Mutating a nanobody against the GOLD domain of SEC14-like protein 2

This site on the GOLD domain of human SEC14-like protein 2 mixes hydrophobic loop residues with exposed backbone, histidines and arginines. A binder must cover the greasy side chains while finding partners for the polar groups it separates from water. All structures and binding changes here are computational predictions, not measurements.

Target sequence: KQQYEHSVQISRGSSHQVEYEILFPGCVLRWQFMSDGADVGFGIFLKTKMGERQRAGEMTEVLPNQRYNSHLVPEDGTLTCSDPGIYVLRFDNTYSFIHAKKVNFTVEV

Starting nanobody: DVQLVESGGGLVQPGGSLRLSCAASGFTFSSYTMGWFRQAPGKEREFIGAISGSGGSTWYAYSEKGRFTISRDNSKNTLYLQMNSLRPEDTAVYYCAAQTDRIRGGRYLEYWGQGTLVTVSS

Predicted complex (target, then binder):
């Protein structure tokens, strides 16, 4: 079994966002996640404004939001960040109105 | 052969009201939690609210609380969305959905309608 650094419970109809500041072009984000019991949405975005949380539609899409069967097989990947900025990993449960999702994940910069 | 068919959309003035309907067939309606979503052009789909299979529990996205009311009539296999005090920002395609805690193929069973357009003109 894999060990994950982070665990989050995402309420029905909600999403969870985690921000990572990338200072230099060429930095690599590596991410891995697994959900418990059911699929979860995931995407990576680049903020277009400093400050408070932005909605997914307000940010530049870097990895398109998709639903993953991460409860069956862990999802992992890497992203080489071509621009400095605040990159946002977004776990999406906005499509579920009866089930919360538990997501375990690790992110390395 | 599951169908969810939304109706009742149209053009309405700001401040007006509309009642949307979602006719369901092909499944046991009362055993599914029903919900409403909307999607404005160029935006992500947004959850509005949901109602339990019996109709005994409702819940709403925080931002929509107070203007919209979800109800269902299990004798007619129909889900409703009453929308009041409509604003131009409510312009969207509105979808109904059915969800349950049964699993098939590794996912919870879910069905989606094709949508009905609501335009709130300013």
């Amino acid at each position: 079994k894999q060990q994950y650094e982070h665990s989050v419970q995402i309420s029905r109809g909600s999403s969870h966002q985690v921000e990572y500041e990338i200072l230099f072009p060429g930095c690599v984000l590596r991410w891995q996640f697994m959900s418990d019991g059911a699929d979860v949405g995931f995407g990576i975005f680049l903020k277009t404004k400093m400050g408070e949380r932005q909605r997914a539609g307000e940010m530049t899409e870097v990895l398109p939001n998709q639903r993953y069967n991460s409860h069956l097989v862990p999802e992992d990947g890497t992203l080489t960040c071509s621009d400095p900025g605040i990159y946002v990993l977004r776990f999406d449960n906005t499509y579920s109105f009866i089930h919360a999702k538990k997501v375990n994940f690790t992110v390395e910069v | 052969d599951v169908q969810l068919v939304e109706s009742g959309g149209g053009l309405v003035q700001p401040g007006g009201s509309l009642r949307l309907s979602c006719a369901a067939s092909g499944f046991t309606f009362s055993s599914y939690t029903m919900g409403w979503f909307r999607q404005a052009p160029g935006k992500e789909r947004e959850f509005i609210g949901a109602i339990s299979g019996s109709g005994g529990s409702t819940w709403y996205a925080y931002s929509e609380k107070g203007r919209f009311t979800i109800s269902r009539d299990n004798s007619k296999n129909t889900l409703y969305l009453q929308m009041n005090s409509l604003r131009p920002e409510d312009t969207a395609v509105y979808y109904c959905a059915a969800q349950t805690d049964r699993i098939r193929g590794g996912r919870y069973l879910e069905y989606w309608g094709q949508g009905t357009l609501v335009t709130v003109s300013s």

Numbering is sequential along each chain, not an antibody scheme. Initially, binder T33, F37, F47, A50, W59, A97 and Q99 surround target F97, while binder E44 and E110 form salt bridges with target R90 and R67, respectively. Each variant is made from, and compared with, the incumbent, the best design so far.

1. G106Y replaces a CDR3 glycine whose backbone hydrogen-bonds to target H71. Predicted affinity is about the same, so the incumbent stays. The tyrosine keeps that bond and reaches target L72, and binder R45 meets target Y95. Contacts lost by binder W59 and R107 may offset these gains.

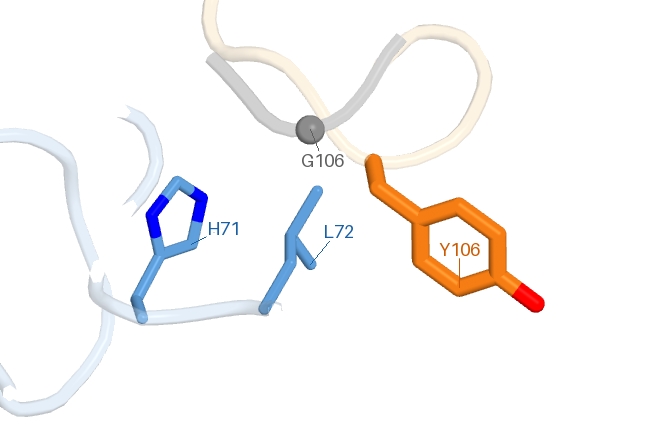
G106Y beside target H71 and L72, with the old side chain gray, the new one orange and target residues blue. Here and below, any dashes link polar atoms that lie close in one sampled model; the text goes by what most predictions agree on, which may be fewer bonds.

2. R107L removes a CDR3 arginine that lies against target D39, hydrogen-bonds to target N69 and sits near the like charge of target R67. Predicted binding hardly changes, and the arginine stays. Leucine only grazes target N69 and H71, and binder W59 loses contacts. Relief of charge repulsion may balance these losses.

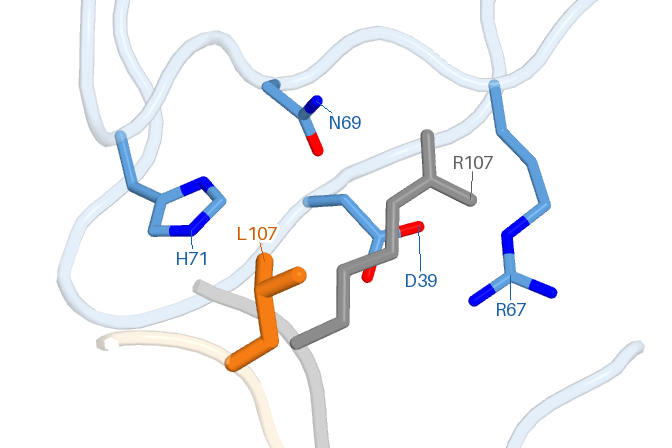
R107L with target D39, R67, N69 and H71.

3. Q99E/R107Y changes that arginine together with CDR3 Q99, which hydrogen-bonds to the backbone of target Y95 and F97 and rests against target F97 and I98. Predicted affinity is far lower, and both mutations are dropped. No reliable binding geometry emerges. Glutamate lacks glutamine's amide donor, a plausible cause, although this variant cannot separate the mutations.

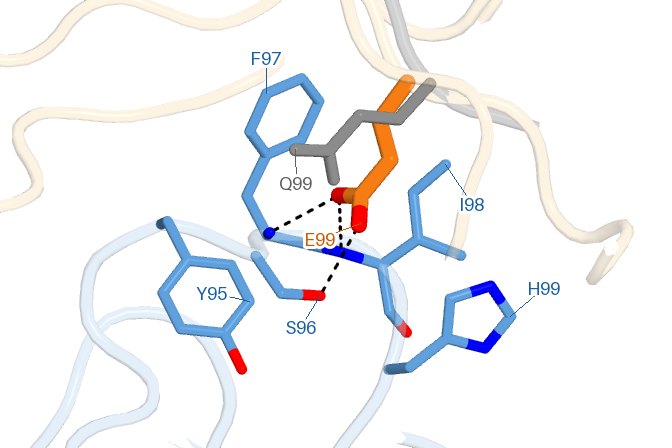
Q99E with target Y95, S96, F97, I98 and H99.

4. M34L alters a CDR1 residue in marginal contact with target F97. The predicted effect is slightly positive, making this the incumbent. Leucine is equally peripheral, and binder W59 loses its contact with target I98 and its bond to the target F97 backbone. The contacts do not explain the gain.

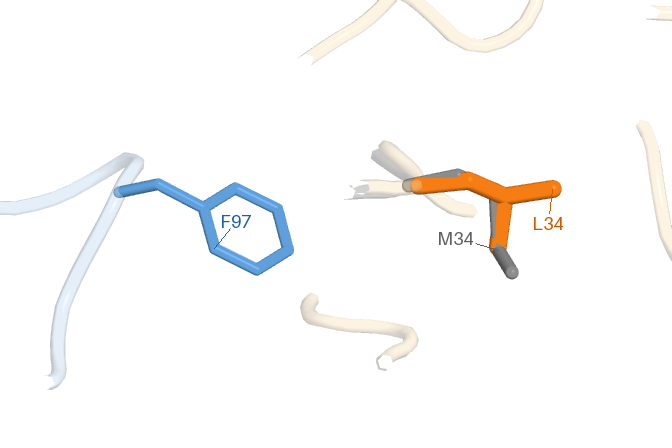
M34L near target F97.

5. T100N changes a CDR3 threonine that only brushes target I98 and H99. Predicted binding is far weaker, so the threonine stays. The complex cannot be modelled with confidence. With so little direct contact to lose, a change in loop shape is a possible cause.

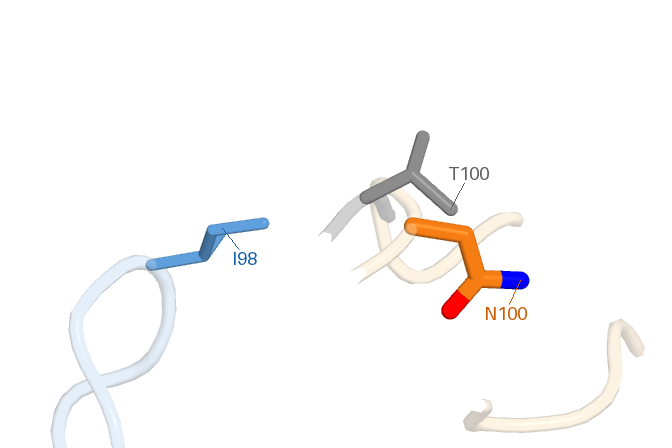
T100N near target I98.

6. R107Y, now alone, replaces the arginine beside target D39, R67 and N69. Predicted affinity is lower, and the variant is discarded. Tyrosine still hydrogen-bonds to target N69 but leaves target D39, and the incumbent's hydrogen bond from binder D101 to target H99 disappears. Since leucine is tolerated here, the rigid ring may be disturbing the loop.

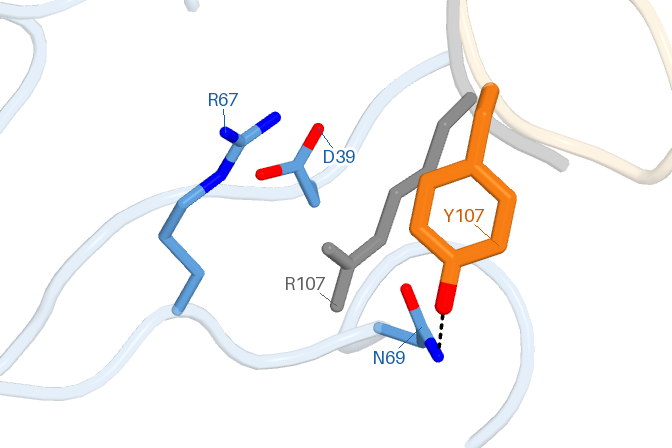
R107Y with target D39, R67 and N69.

7. D101F puts an aromatic ring in place of the CDR3 aspartate that hydrogen-bonds to target H99. The predicted effect is negative, and the incumbent holds. Phenylalanine lies against target I98 and H99, but binder R107 loses target D39 and N69, and binder K43 and E44 approach like charges on the target. The added hydrophobic contact apparently cannot repay the polar losses.

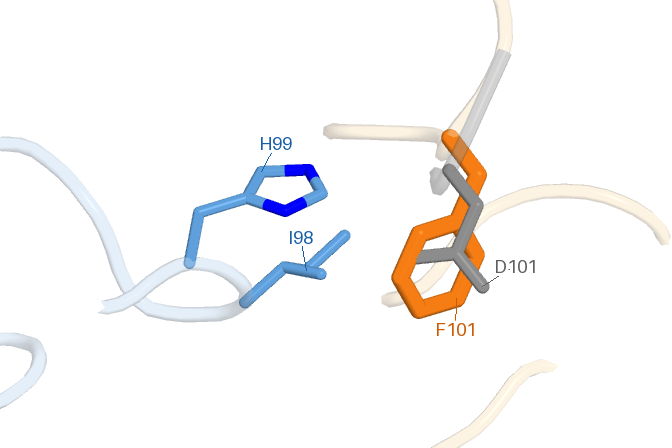
D101F beside target I98 and H99.

8. T33S/T100N trims a CDR1 threonine touching target F97 and I98, and replaces the CDR3 threonine at the fringe of target I98 and H99. Predicted binding is stronger, and both mutations are carried forward. Serine keeps only target F97, asparagine remains peripheral, and binder W59 regains target I98 and its bond to the target F97 backbone. T100N alone is strongly unfavorable, so serine may make room for it, but T33S is never tested alone and the gain belongs to the pair.

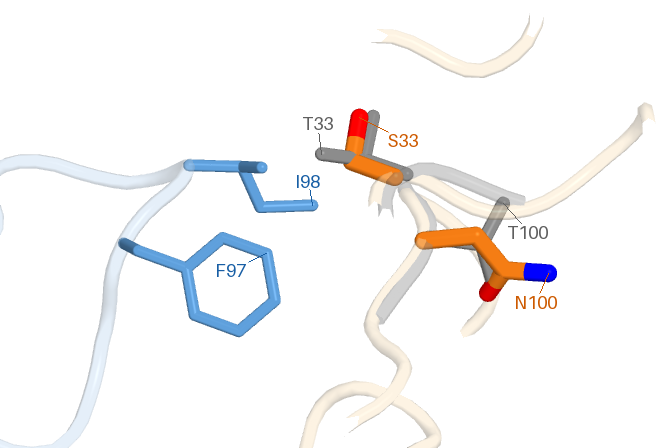
T33S/T100N with target F97 and I98.

9. G106Y again replaces the glycine whose backbone bonds to target H71. Predicted affinity is slightly higher, giving a new incumbent. Tyrosine preserves the bond and leans on target L72, this time with no losses elsewhere. That may be why a mutation that is neutral in variant 1 helps in this background.

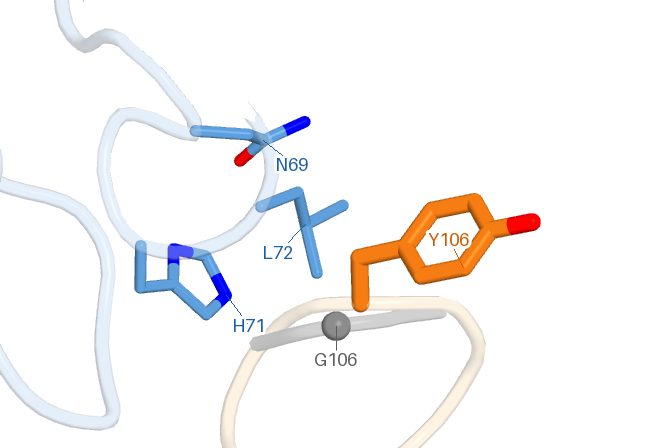
G106Y with target N69, H71 and L72.

10. L34M restores the original methionine where leucine skims target F97. The predicted effect is neutral, so leucine remains. Methionine is just as marginal. Binder A97 gains target F97, while binder F47 loses target G13 and binder W59 loses target I98. Either hydrophobic residue seems to serve.

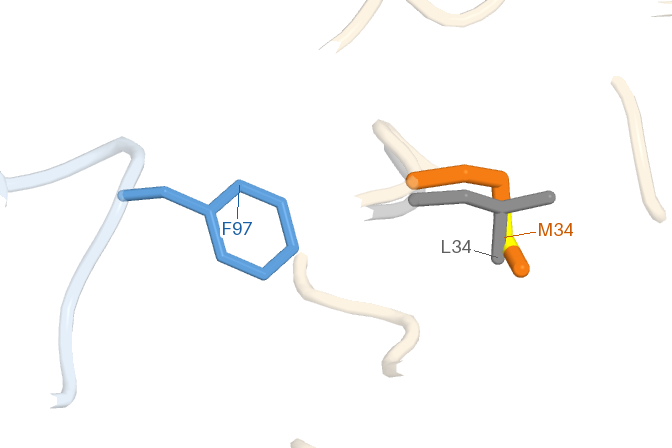
L34M near target F97.

11. Y106R exchanges the tyrosine contacting target H71 and L72 for a cation. Predicted binding is much weaker, and tyrosine is retained. The binder has no dependable placement. A flexible, charged side chain may be a poor partner for the target's leucine.

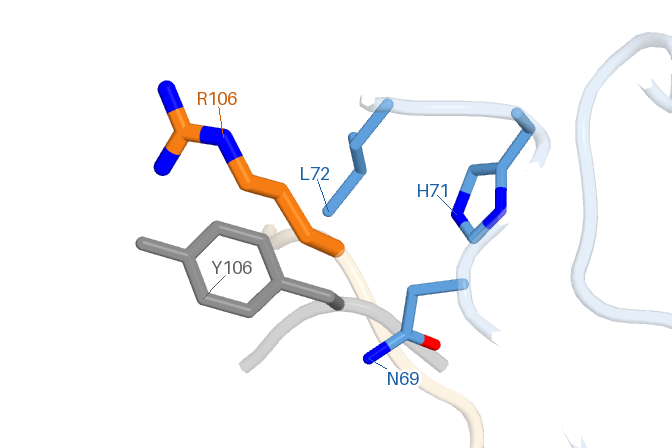
Y106R with target N69, H71 and L72.

12. Y106W enlarges the ring that rests on target L72. The predicted effect is strongly negative, leaving the incumbent in place. The modelled arrangement is too uncertain to assign contacts. Since glycine and tyrosine both fit, the broader indole may exceed the available space.

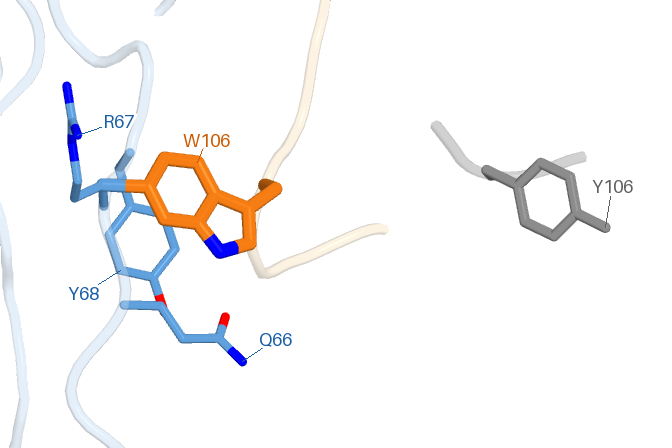
Y106W, with the old binder laid onto the new pose, near target Q66, R67 and Y68.

13. R107Y is tried where the arginine contacts target D39 and N69 and now also hydrogen-bonds to the backbone of target R67. Predicted affinity is lower, so the arginine stays. Tyrosine engages only target N69, and binder F47 loses target G13. As in variant 6, binder D101 loses its bond to target H99, supporting the idea that the ring disturbs CDR3.

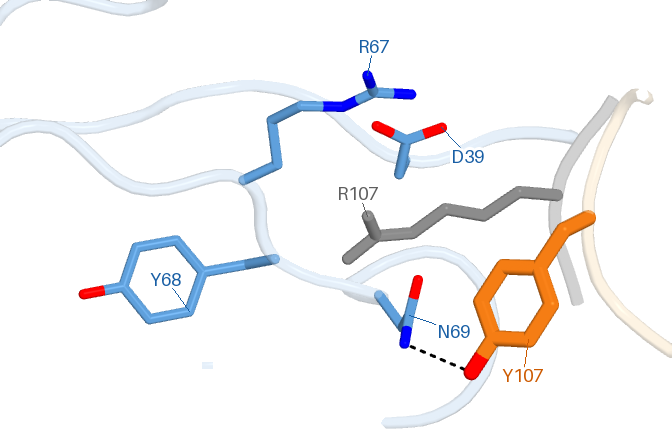
R107Y with target D39, R67, Y68 and N69.

14. W59D removes a CDR2 tryptophan that covers target R12, F97 and I98 and hydrogen-bonds to the target F97 backbone. Predicted binding is essentially unchanged, and the mutation is not adopted. Aspartate forms a salt bridge with target R12, which seems to compensate for the lost ring contacts.

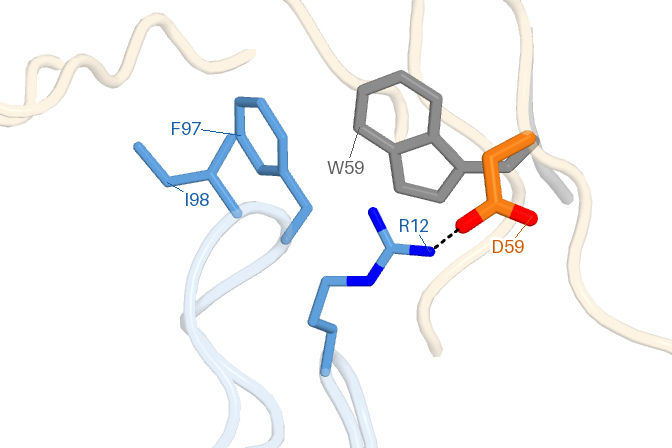
W59D with target R12, F97 and I98.

15. Q99M replaces the glutamine bonded to the backbone of target Y95 and F97 with a nonpolar chain of similar size. Predicted affinity is far lower, and glutamine is kept. No trustworthy complex results. Neither methionine nor the glutamate of variant 3 normally donates side-chain hydrogen bonds, suggesting that the target backbone needs the amide.

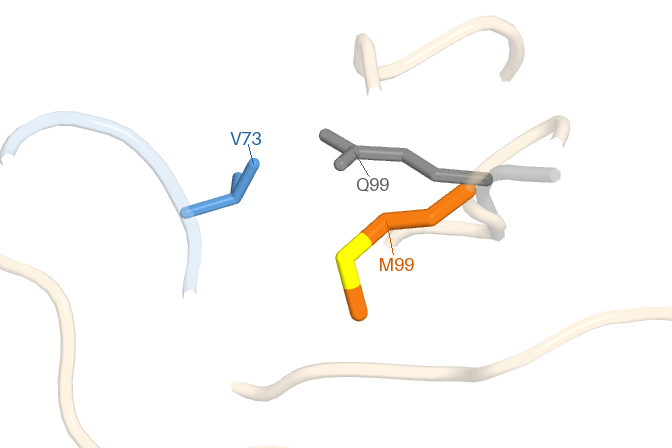
Q99M, with the old binder laid onto the new pose, near target V73.

16. D101R reverses the charge of the aspartate bonded to target H99. The variant is rejected, with much weaker predicted binding. Its contacts cannot be assigned reliably. Together with D101F, this suggests that a short hydrogen-bond acceptor suits the position better than a bulky residue.

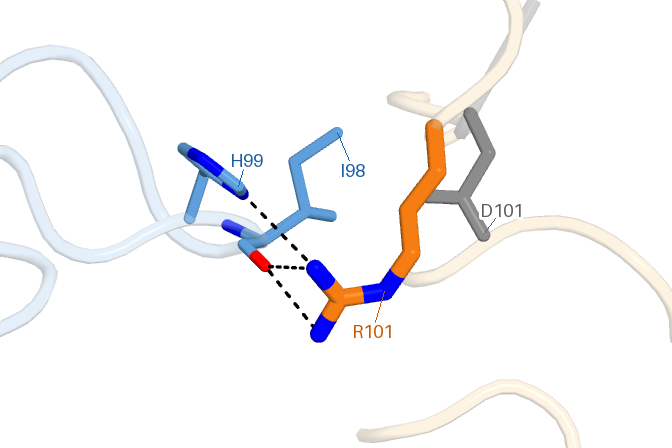
D101R with target I98 and H99.

17. L109E adds a charge at a CDR3 position with no persistent target contact. The predicted effect is slightly positive, and the variant becomes the incumbent. Glutamate also finds no lasting partner, so contacts do not explain the gain. Better solvation or distant attraction to the target's arginines might contribute.

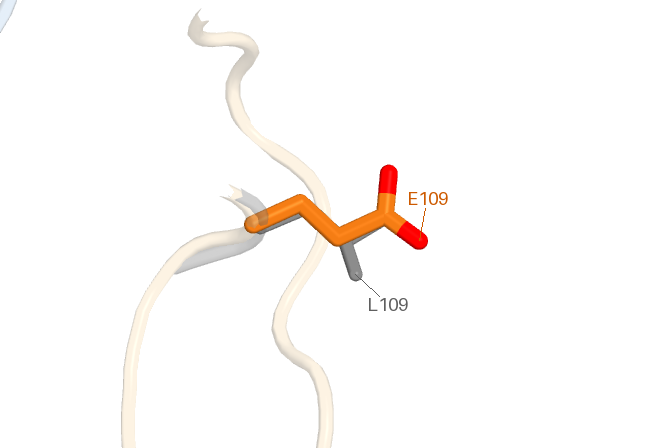
L109E, with no target residue close enough to be drawn.

18. E110D shortens the CDR3 acid that forms a salt bridge with target R67. Predicted affinity is lower, so glutamate stays. The bridge survives, but binder S33 and W59 lose their packing against target F97. Binder S33 moves to target I98, and binder E44 picks up target R53 and R55. Holding the bridge with a shorter chain may pull the binder out of register.

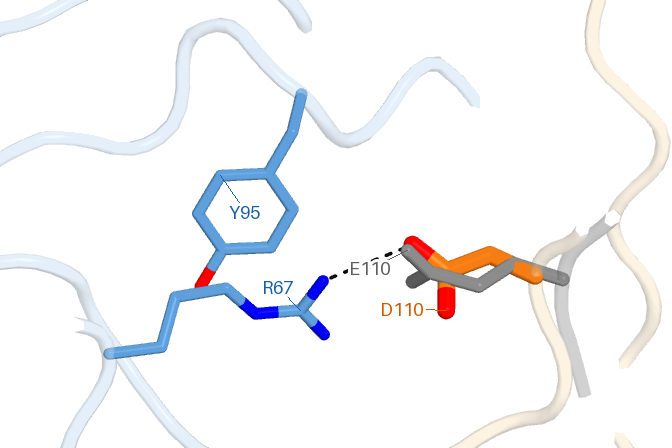
E110D with target R67 and Y95.

The best design is variant 17, which carries T33S/M34L/T100N/G106Y/L109E. Its predicted binding is far stronger than the starting nanobody's, and its interface is modelled with moderate confidence.

Final nanobody: DVQLVESGGGLVQPGGSLRLSCAASGFTFSSYSLGWFRQAPGKEREFIGAISGSGGSTWYAYSEKGRFTISRDNSKNTLYLQMNSLRPEDTAVYYCAAQNDRIRGYRYEEYWGQGTLVTVSS

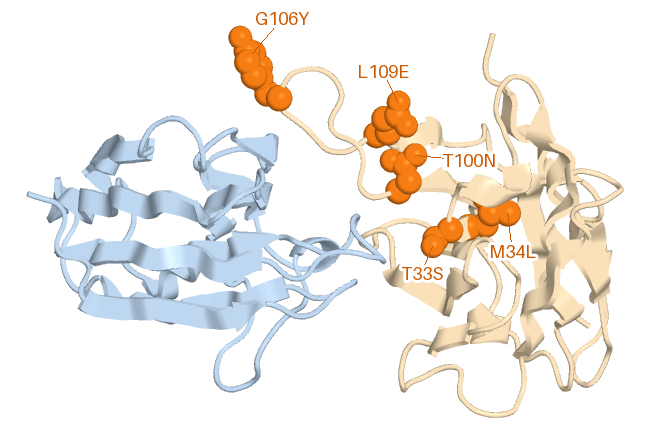
The final complex, with the target pale blue, the binder pale orange and side chains that differ from the start as orange spheres.

The predictions favor a binder that encloses target F97 with aromatic F37 and F47 and small S33 and A50, while its Q99 amide bonds to the target backbone. Binder position 59 accepts either tryptophan for packing or aspartate to pair with target R12. Around this core, they favor a short acid at binder 101 for target H99, tyrosine at 106 for target L72, and the full reach of glutamate at 110 for target R67. Glutamate at binder 109 helps slightly, and N100 is favored only alongside S33.

On the binder, the predictions argue against removing the amide at 99, adding bulk at 101, placing arginine or tryptophan at 106 or tyrosine at 107, and shortening the acid at 110.